# Side-chain preferences of a minibinder against an enterococcal immunoglobulin-like protein

The target is an immunoglobulin-like domain-containing protein from an unclassified *Enterococcus*, possibly represented by a single domain.

Target sequence: MNIFKNQQRPKPPQLEIQINDYNVSNDQQISGFYTGGVLEQAKLIVNSAVLSTGGDFDNGNFTYWVGVNVLTTSDTVQLEFYSGGSLVTTKEVNITED

Starting sequence of the 90-residue minibinder: DKLKLISAAAEEIMELIEKVIKEASPSEKKTAKELKQMLDVFKSVVKNVKDAKMVEILEQHLRDARVYLSLFSSDNAKEAIKIIDDVLNN

The two are predicted to dock like this:
């Protein structure tokens, strides 16, 4: 018998996500790593609008395909991270250039 | 209208890319994984494209796809490149 609603699971380690800087001159994918949770999909948010959905999440490492000449250093860029179809967190992506 | 041209070709391009990924040789597997990641993003953009900025992004994705496809020996890759070139040159 389960006498605790959602409390029978120990609190997971805090989900931690590190996103590498995205260099518009050299990169075609956003990359990084994550611990303390399961992630399955992301959405790319550019200037407050959803641009695309995607992402490859593999055993604590992730990539998100962007493509050449899609982002600029003047863009405000975020990734929304999802697990089980639910938004878990949103992180800003630092954009650089050579 | 470039949007109509891309939309009409998109399904065929995506089908060919899926075949290229499926038939990739062992030496092509890493490139195929990157092509699959791009394909997933492309599908999501095509599904929601509504304005000229998104058309420009789709065109850039097709250029990126062309580069990846050129690294495969598959006849499906060559056919996809031809369709992409037709779309981008019109």
């Amino acid at each position: 018998m389960n006498i605790f609603k959602n409390q029978q699971r120990p609190k997971p380690p805090q989900l931690e996500i590190q996103i590498n800087d995205y260099n518009v001159s050299n990169d075609q994918q956003i990359s990084g790593f994550y611990t303390g949770g399961v992630l399955e999909q992301a959405k790319l948010i550019v200037n407050s609008a959803v641009l695309s959905t995607g992402g490859d999440f593999d055993n604590g490492n992730f990539t998100y395909w962007v493509g050449v000449n899609v982002l600029t250093t003047s863009d405000t860029v975020q990734l929304e991270f999802y697990s089980g179809g639910s938004l878990v967190t949103t992180k800003e992506v630092n954009i650089t250039e050579d | 209208d470039k949007l109509k041209l891309i939309s009409a070709a998109a399904e065929e391009i995506m089908e060919l890319i899926e075949k290229v990924i499926k038939e990739a040789s062992p030496s092509e597997k890493k490139t195929a994984k990157e092509l699959k990641q791009m394909l997933d993003v492309f599908k999501s953009v095509v599904k929601n494209v509504k304005d000229a900025k998104m058309v420009e992004i789709l065109e850039q994705h097709l250029r990126d796809a062309r580069v990846y496809l050129s690294l495969f020996s598959s006849d499906n890759a060559k056919e996809a490149i031809k369709i992409i070139d037709d779309v981008l040159n019109n």

The site consists of target strands and neighbouring loops, met by binder helices 2 and 3. Binder Met38, Val41, Asp64 and Tyr68 surround target Trp65, while binder Ser44, Val45 and Ile57 cover the target stretch from Leu51 to Thr53. Binder Lys33, Gln37 and Gln60 add polar contacts.

All structures and binding outcomes here are computed, not measured. Each trial mutates the incumbent, the best design so far, and is compared with it.

## Trial 1: Q60R

Carrying Q60R, the binder is predicted to bind much more weakly than the incumbent, here the starting design. Gln60, on helix 3, lies against target Val68 and Asn69 and hydrogen-bonds to the Val68 backbone. The variant has no reliable placement on the target, so its contacts are unknown. Arginine may be too long, or its charge unwelcome, beside this loop.

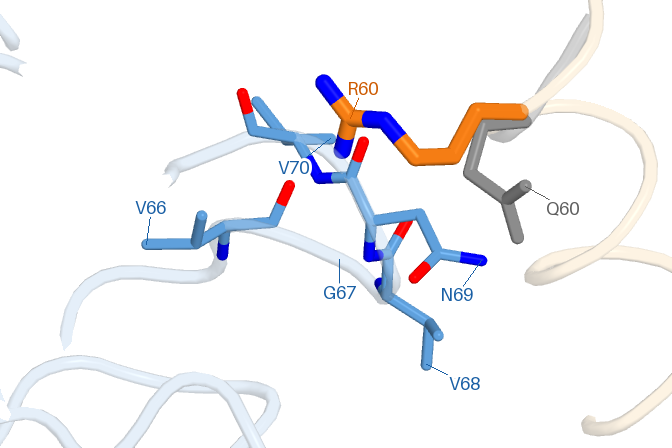
Q60R overlaid on the earlier pose near target Val66 to Val70, with the old side chain gray, the new one orange and target residues blue. Only one of the repeated predictions is pictured each time, with dashes for its possible hydrogen bonds; a bond that most other predictions lack is treated as absent in the text.

## Trial 2: Q60I

In the predictions, Q60I appears to compromise binding, though less severely than Q60R. Isoleucine offers a greasy surface but cannot replace the amide's hydrogen bond to target Val68, and the pose is again uncertain. Together, the two trials suggest that this loop suits glutamine's neutral, flexible side chain.

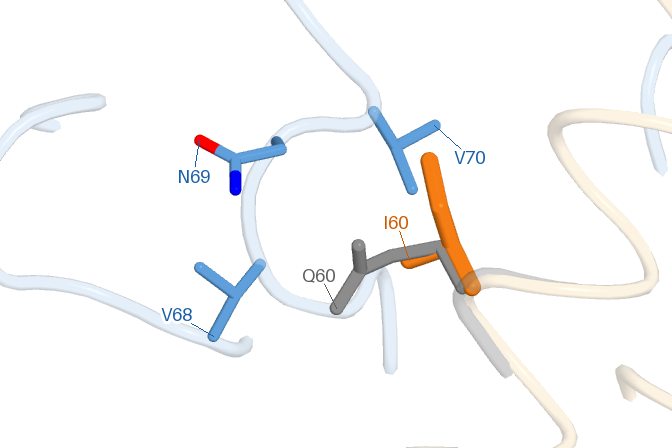
Q60I beside target Val68, Asn69 and Val70.

## Trial 3: A10K+M38A

The predicted affinity conferred by A10K+M38A falls far below the incumbent's, and no dependable pose emerges. Ala10, on helix 1, has no lasting target contact, whereas Met38, on helix 2, rests on target Trp65. Removing nonpolar surface from the tryptophan is the likelier cause, but this trial cannot separate the mutations.

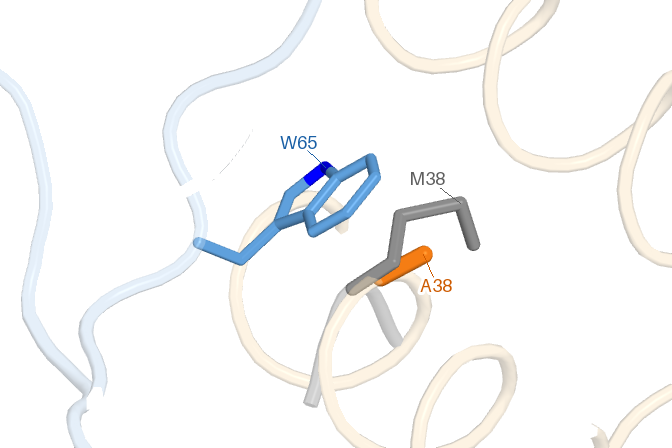
M38A superimposed on the earlier pose, with target Trp65.

## Trial 4: K33R

Modelled binding by the K33R variant trails the incumbent's by a wide margin. Lys33, on helix 2, forms a salt bridge with target Asp56. Arginine keeps the charge, yet the variant cannot be placed with confidence. Its broad, flat guanidinium group may fit less well than lysine's compact amine.

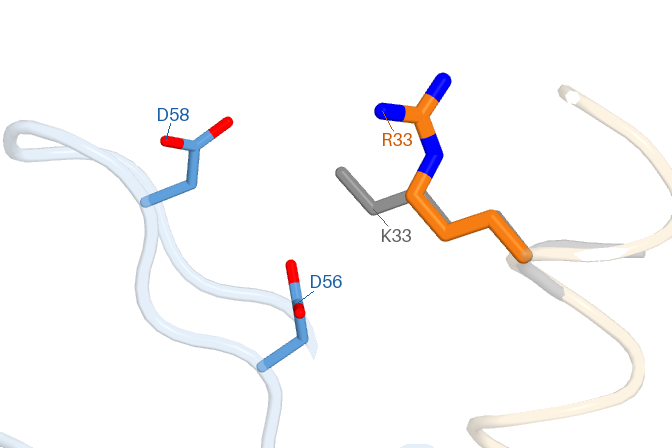
K33R in the earlier pose, near target Asp56 and Asp58.

## Trial 5: I57V

With I57V, the computed interaction is much weaker than the incumbent's. Ile57, on helix 3, makes a hydrophobic contact with target Leu51. Valine is one carbon shorter, and the resulting pose is unresolved. In this background, the contact may depend on isoleucine's extra reach.

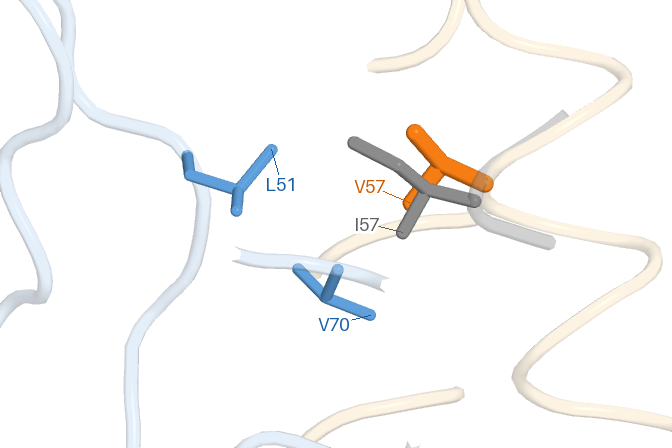
I57V laid onto the earlier pose, with target Leu51 and Val70.

## Trial 6: S44P

S44P appears to compromise predicted binding severely, leaving no trustworthy pose. Ser44, on helix 2, sits against target Thr53 and hydrogen-bonds to its backbone. Proline has no hydroxyl and tends to bend helices, and either property could explain the loss.

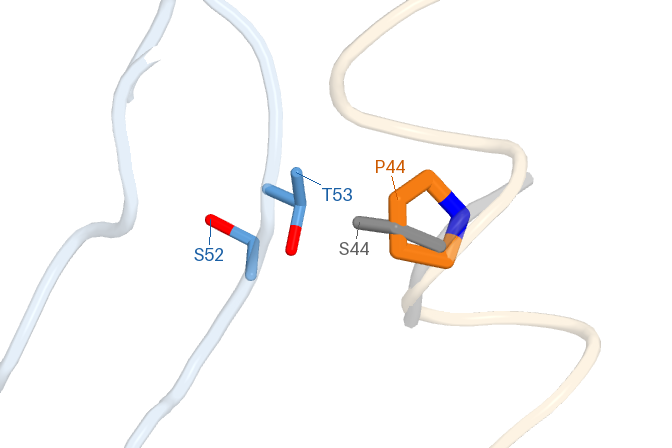
S44P overlaid on the earlier pose beside target Ser52 and Thr53.

## Trial 7: E34K+Y68F

The affinity expected from E34K+Y68F exceeds the incumbent's, and both mutations are carried forward. On helix 2, Lys34 only grazes target Gln29, as Glu34 did. On helix 3, Phe68 retains Tyr68's contact with target Trp65, while binder Gln60 loses its contact with target Asn69.

These contacts do not explain the gain. Lysine may suit the acidic target better, or phenylalanine may avoid burying a hydroxyl, but neither mutation is tested alone.

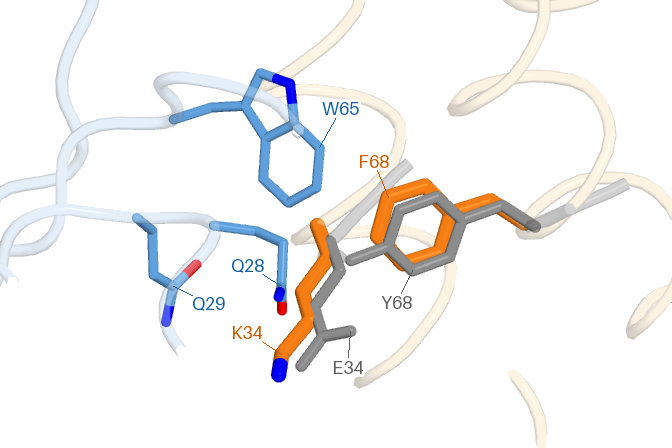
E34K+Y68F with target Gln28, Gln29 and Trp65.

## Trial 8: S44T

Predicted binding by the S44T variant lags far behind the new incumbent's. Ser44 now touches target Ser52 as well as Thr53 and keeps its hydrogen bond. Threonine preserves the hydroxyl but yields no settled pose, suggesting that even an added methyl group is hard to accommodate.

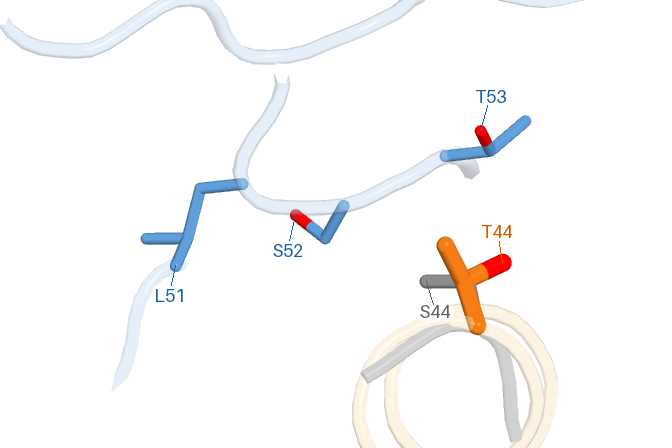
S44T superimposed on the earlier pose, with target Leu51, Ser52 and Thr53.

## Trial 9: S44E

Carrying S44E, the binder is expected to interact far more weakly than the incumbent, and its placement is uncertain. Glutamate brings a longer, charged side chain to the spot where serine meets the target Thr53 backbone. Crowding and the cost of burying a charge are both plausible causes.

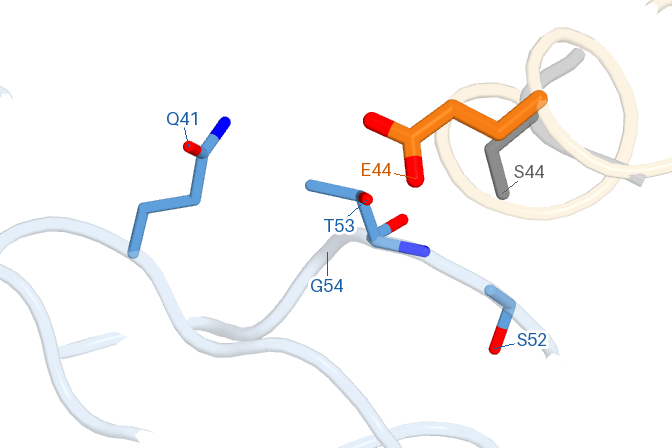
S44E in the earlier pose, among target Gln41, Ser52, Thr53 and Gly54.

## Trial 10: K53R

According to the calculations, K53R boosts binding greatly, and it joins the incumbent. Lys53, on helix 3, has no persistent target contact. Arg53 forms a salt bridge with target Asp75 and a hydrogen bond to the backbone of target Val70, and binder Met54 gains a contact with target Leu51.

Arginine's reach and multiple hydrogen-bond donors probably let it engage both partners at once. The same exchange is unfavorable at binder position 33, so its value depends on the surroundings.

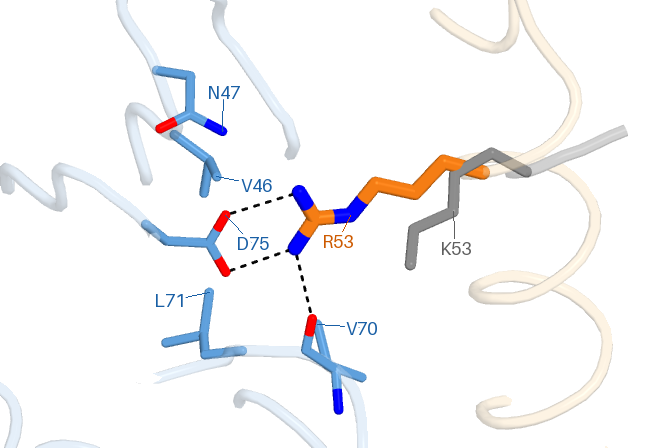
K53R with target Val46, Asn47, Val70, Leu71 and Asp75.

## Trial 11: S44T

The computed affinity conferred by S44T is again far below the incumbent's, with no credible pose. Ser44 has the same contacts with target Ser52 and Thr53 as before. Adding Arg53 evidently does not offset the presumed crowding.

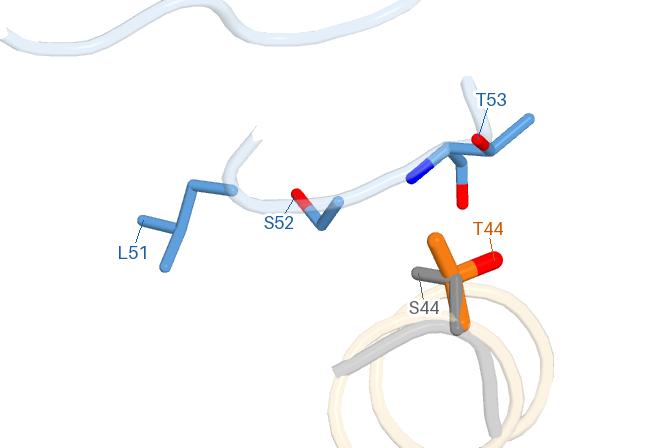
S44T laid onto the earlier pose near target Leu51, Ser52 and Thr53.

## Trial 12: M38A

Modelled binding by the M38A variant falls well short of the incumbent's, and the pose is poorly defined. Unlike trial 3, this trial isolates the mutation, although in a later background. Alanine's methyl group probably offers target Trp65 too little surface to replace methionine.

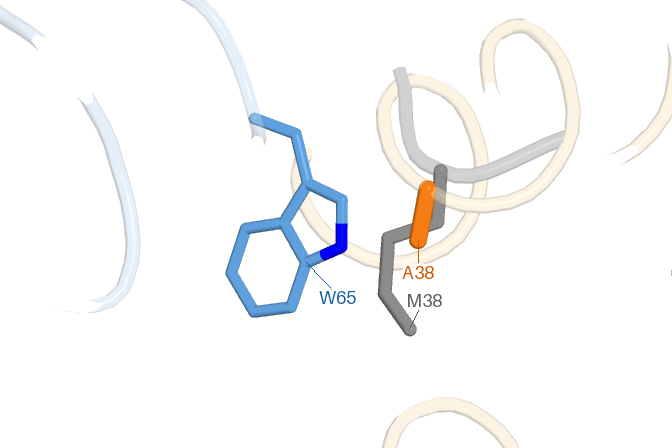
M38A next to target Trp65.

## Trial 13: K33M+S44R

With K33M+S44R, the predicted interaction is much weaker than the incumbent's. Methionine cannot reproduce the salt bridges that Lys33 now makes with target Asp56 and Asp58. Arginine puts a bulky, charged group into Ser44's close fit against target Ser52 and Thr53. No reliable pose results, and either mutation could be responsible.

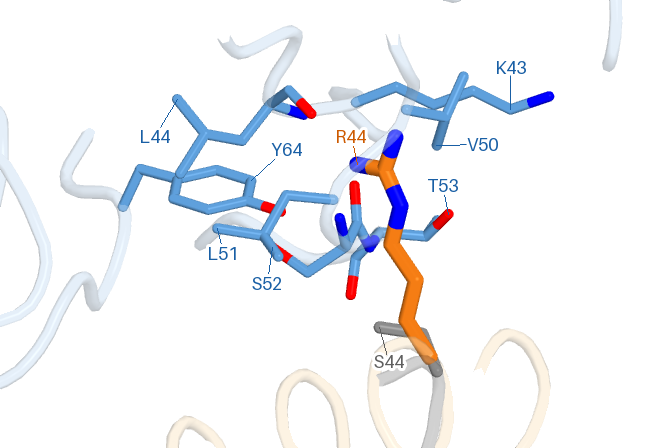
S44R overlaid on the earlier pose, with target Lys43, Leu44, Val50 to Thr53, and Tyr64.

## Trial 14: M54F

In the model, M54F appears to weaken binding sharply. Met54, on helix 3, leans on target Leu51, whereas the variant finds no convincing placement. Both side chains are hydrophobic, but a rigid ring may be unable to adapt as methionine does.

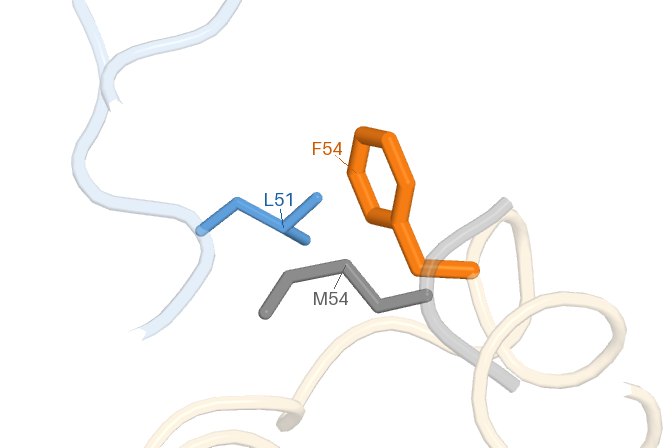
M54F superimposed on the earlier pose beside target Leu51.

## Trial 15: M38R+V45I

The affinity predicted for M38R+V45I trails the incumbent's badly, and the pose is indeterminate. Arginine introduces charge where Met38 meets target Trp65. Isoleucine adds bulk where Val45, also on helix 2, meets target Ser52. Either could disturb the fit, and their effects cannot be separated.

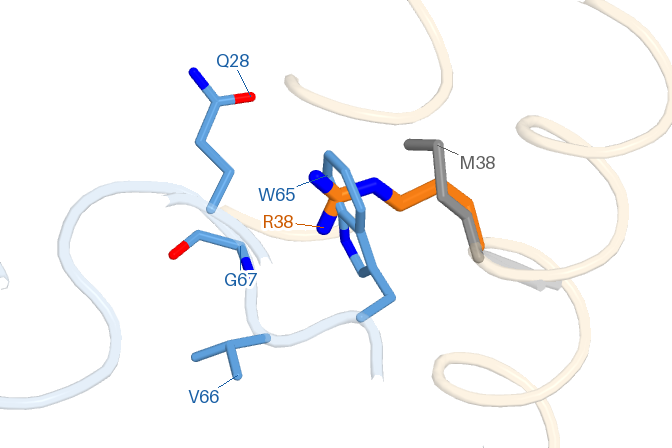
M38R in the earlier pose, near target Gln28, Trp65, Val66 and Gly67.

## Trial 16: M38V

Computed binding by the M38V variant far surpasses the incumbent's, and the mutation is retained. Val38 keeps methionine's contact with target Trp65. Elsewhere, binder Val41, Val45 and Gln60 gain contacts with target Ser52, Leu51 and Gly67, respectively, while binder Asp64 loses its hydrogen bond to the target Val68 backbone.

These scattered changes suggest that the shorter side chain lets the helices settle more snugly. Unlike alanine, valine would still supply enough nonpolar surface for the tryptophan.

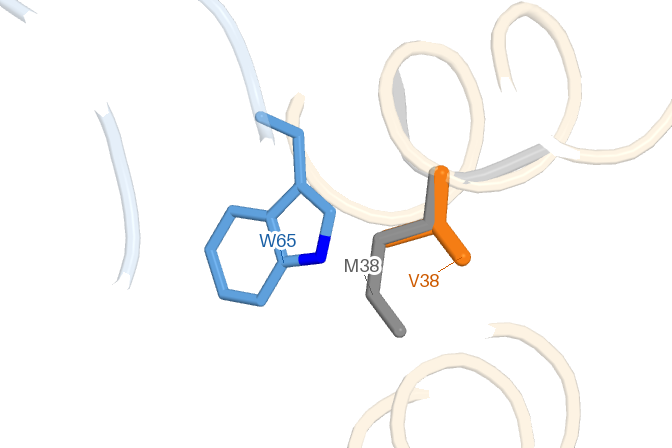
M38V against target Trp65.

## Trial 17: I57V

Carrying I57V, the binder is predicted to bind about as well as the incumbent, which stays unchanged. Ile57 touches target Leu51 and Val70. Val57 keeps only Val70, and binder Val45 also loses its contact with Leu51. The contrast with trial 5 suggests that the contacts acquired since then make isoleucine's extra carbon dispensable.

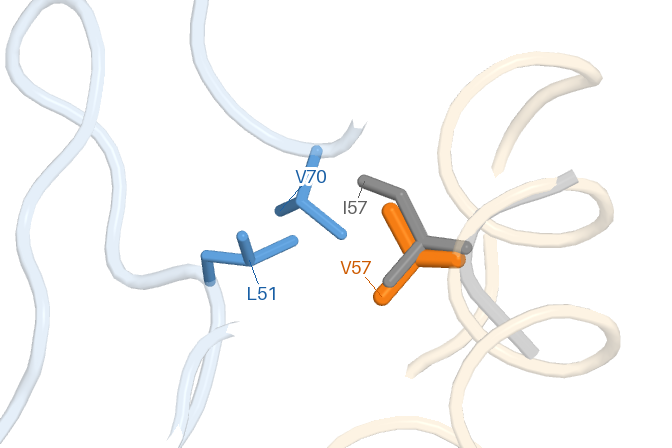
I57V with target Leu51 and Val70.

## The final design

The best design comes from trial 16 and carries E34K+M38V+K53R+Y68F. It is predicted to bind far better than the starting design, with a confidently modelled interface.

Final sequence: DKLKLISAAAEEIMELIEKVIKEASPSEKKTAKKLKQVLDVFKSVVKNVKDARMVEILEQHLRDARVFLSLFSSDNAKEAIKIIDDVLNN

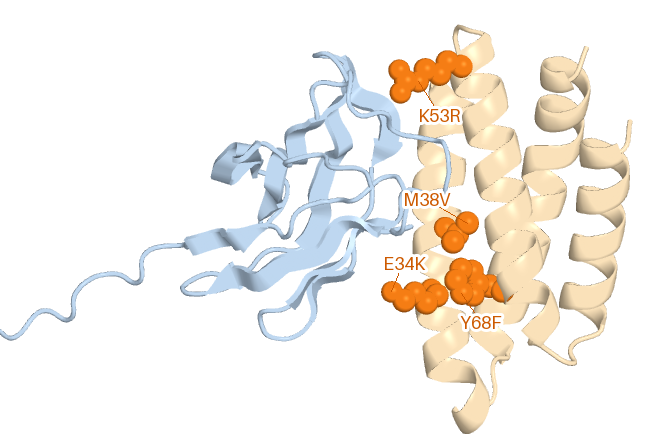
The final complex, with the target pale blue, the binder pale orange and the side chains that differ from the start as orange spheres.

## What the target wants from a binder

The predictions favor close packing around target Trp65, provided by binder Val38, Asp64 and Phe68. Position 38 does best with a compact hydrophobic side chain larger than alanine. Phe68 is supported only jointly with Lys34, which hydrogen-bonds to target Gln29 in the final model.

Around target Leu51 and Ser52, the favored surface is aliphatic: binder Val41, Val45, flexible Met54 and Ile57, with valine tolerated at 57 only in the final background. Binder position 44 calls for serine, small and able to hydrogen-bond to the target Thr53 backbone.

Among the polar positions, the predictions favor Lys33 facing target Asp56 and Asp58, Arg53 linking target Asp75 with the Val70 backbone, and neutral Gln60 along the target loop from Gly67 to Val70. Binder Gln37 hydrogen-bonds to target Thr63 in both the starting and final models but is never varied.

The binder substitutions to avoid, on these predictions, are proline or larger residues at 44, alanine at 38, arginine at 33, phenylalanine at 54, and arginine or isoleucine at 60. Even conservative exchanges can shift predicted binding greatly in either direction, so each needs judging in its own surroundings.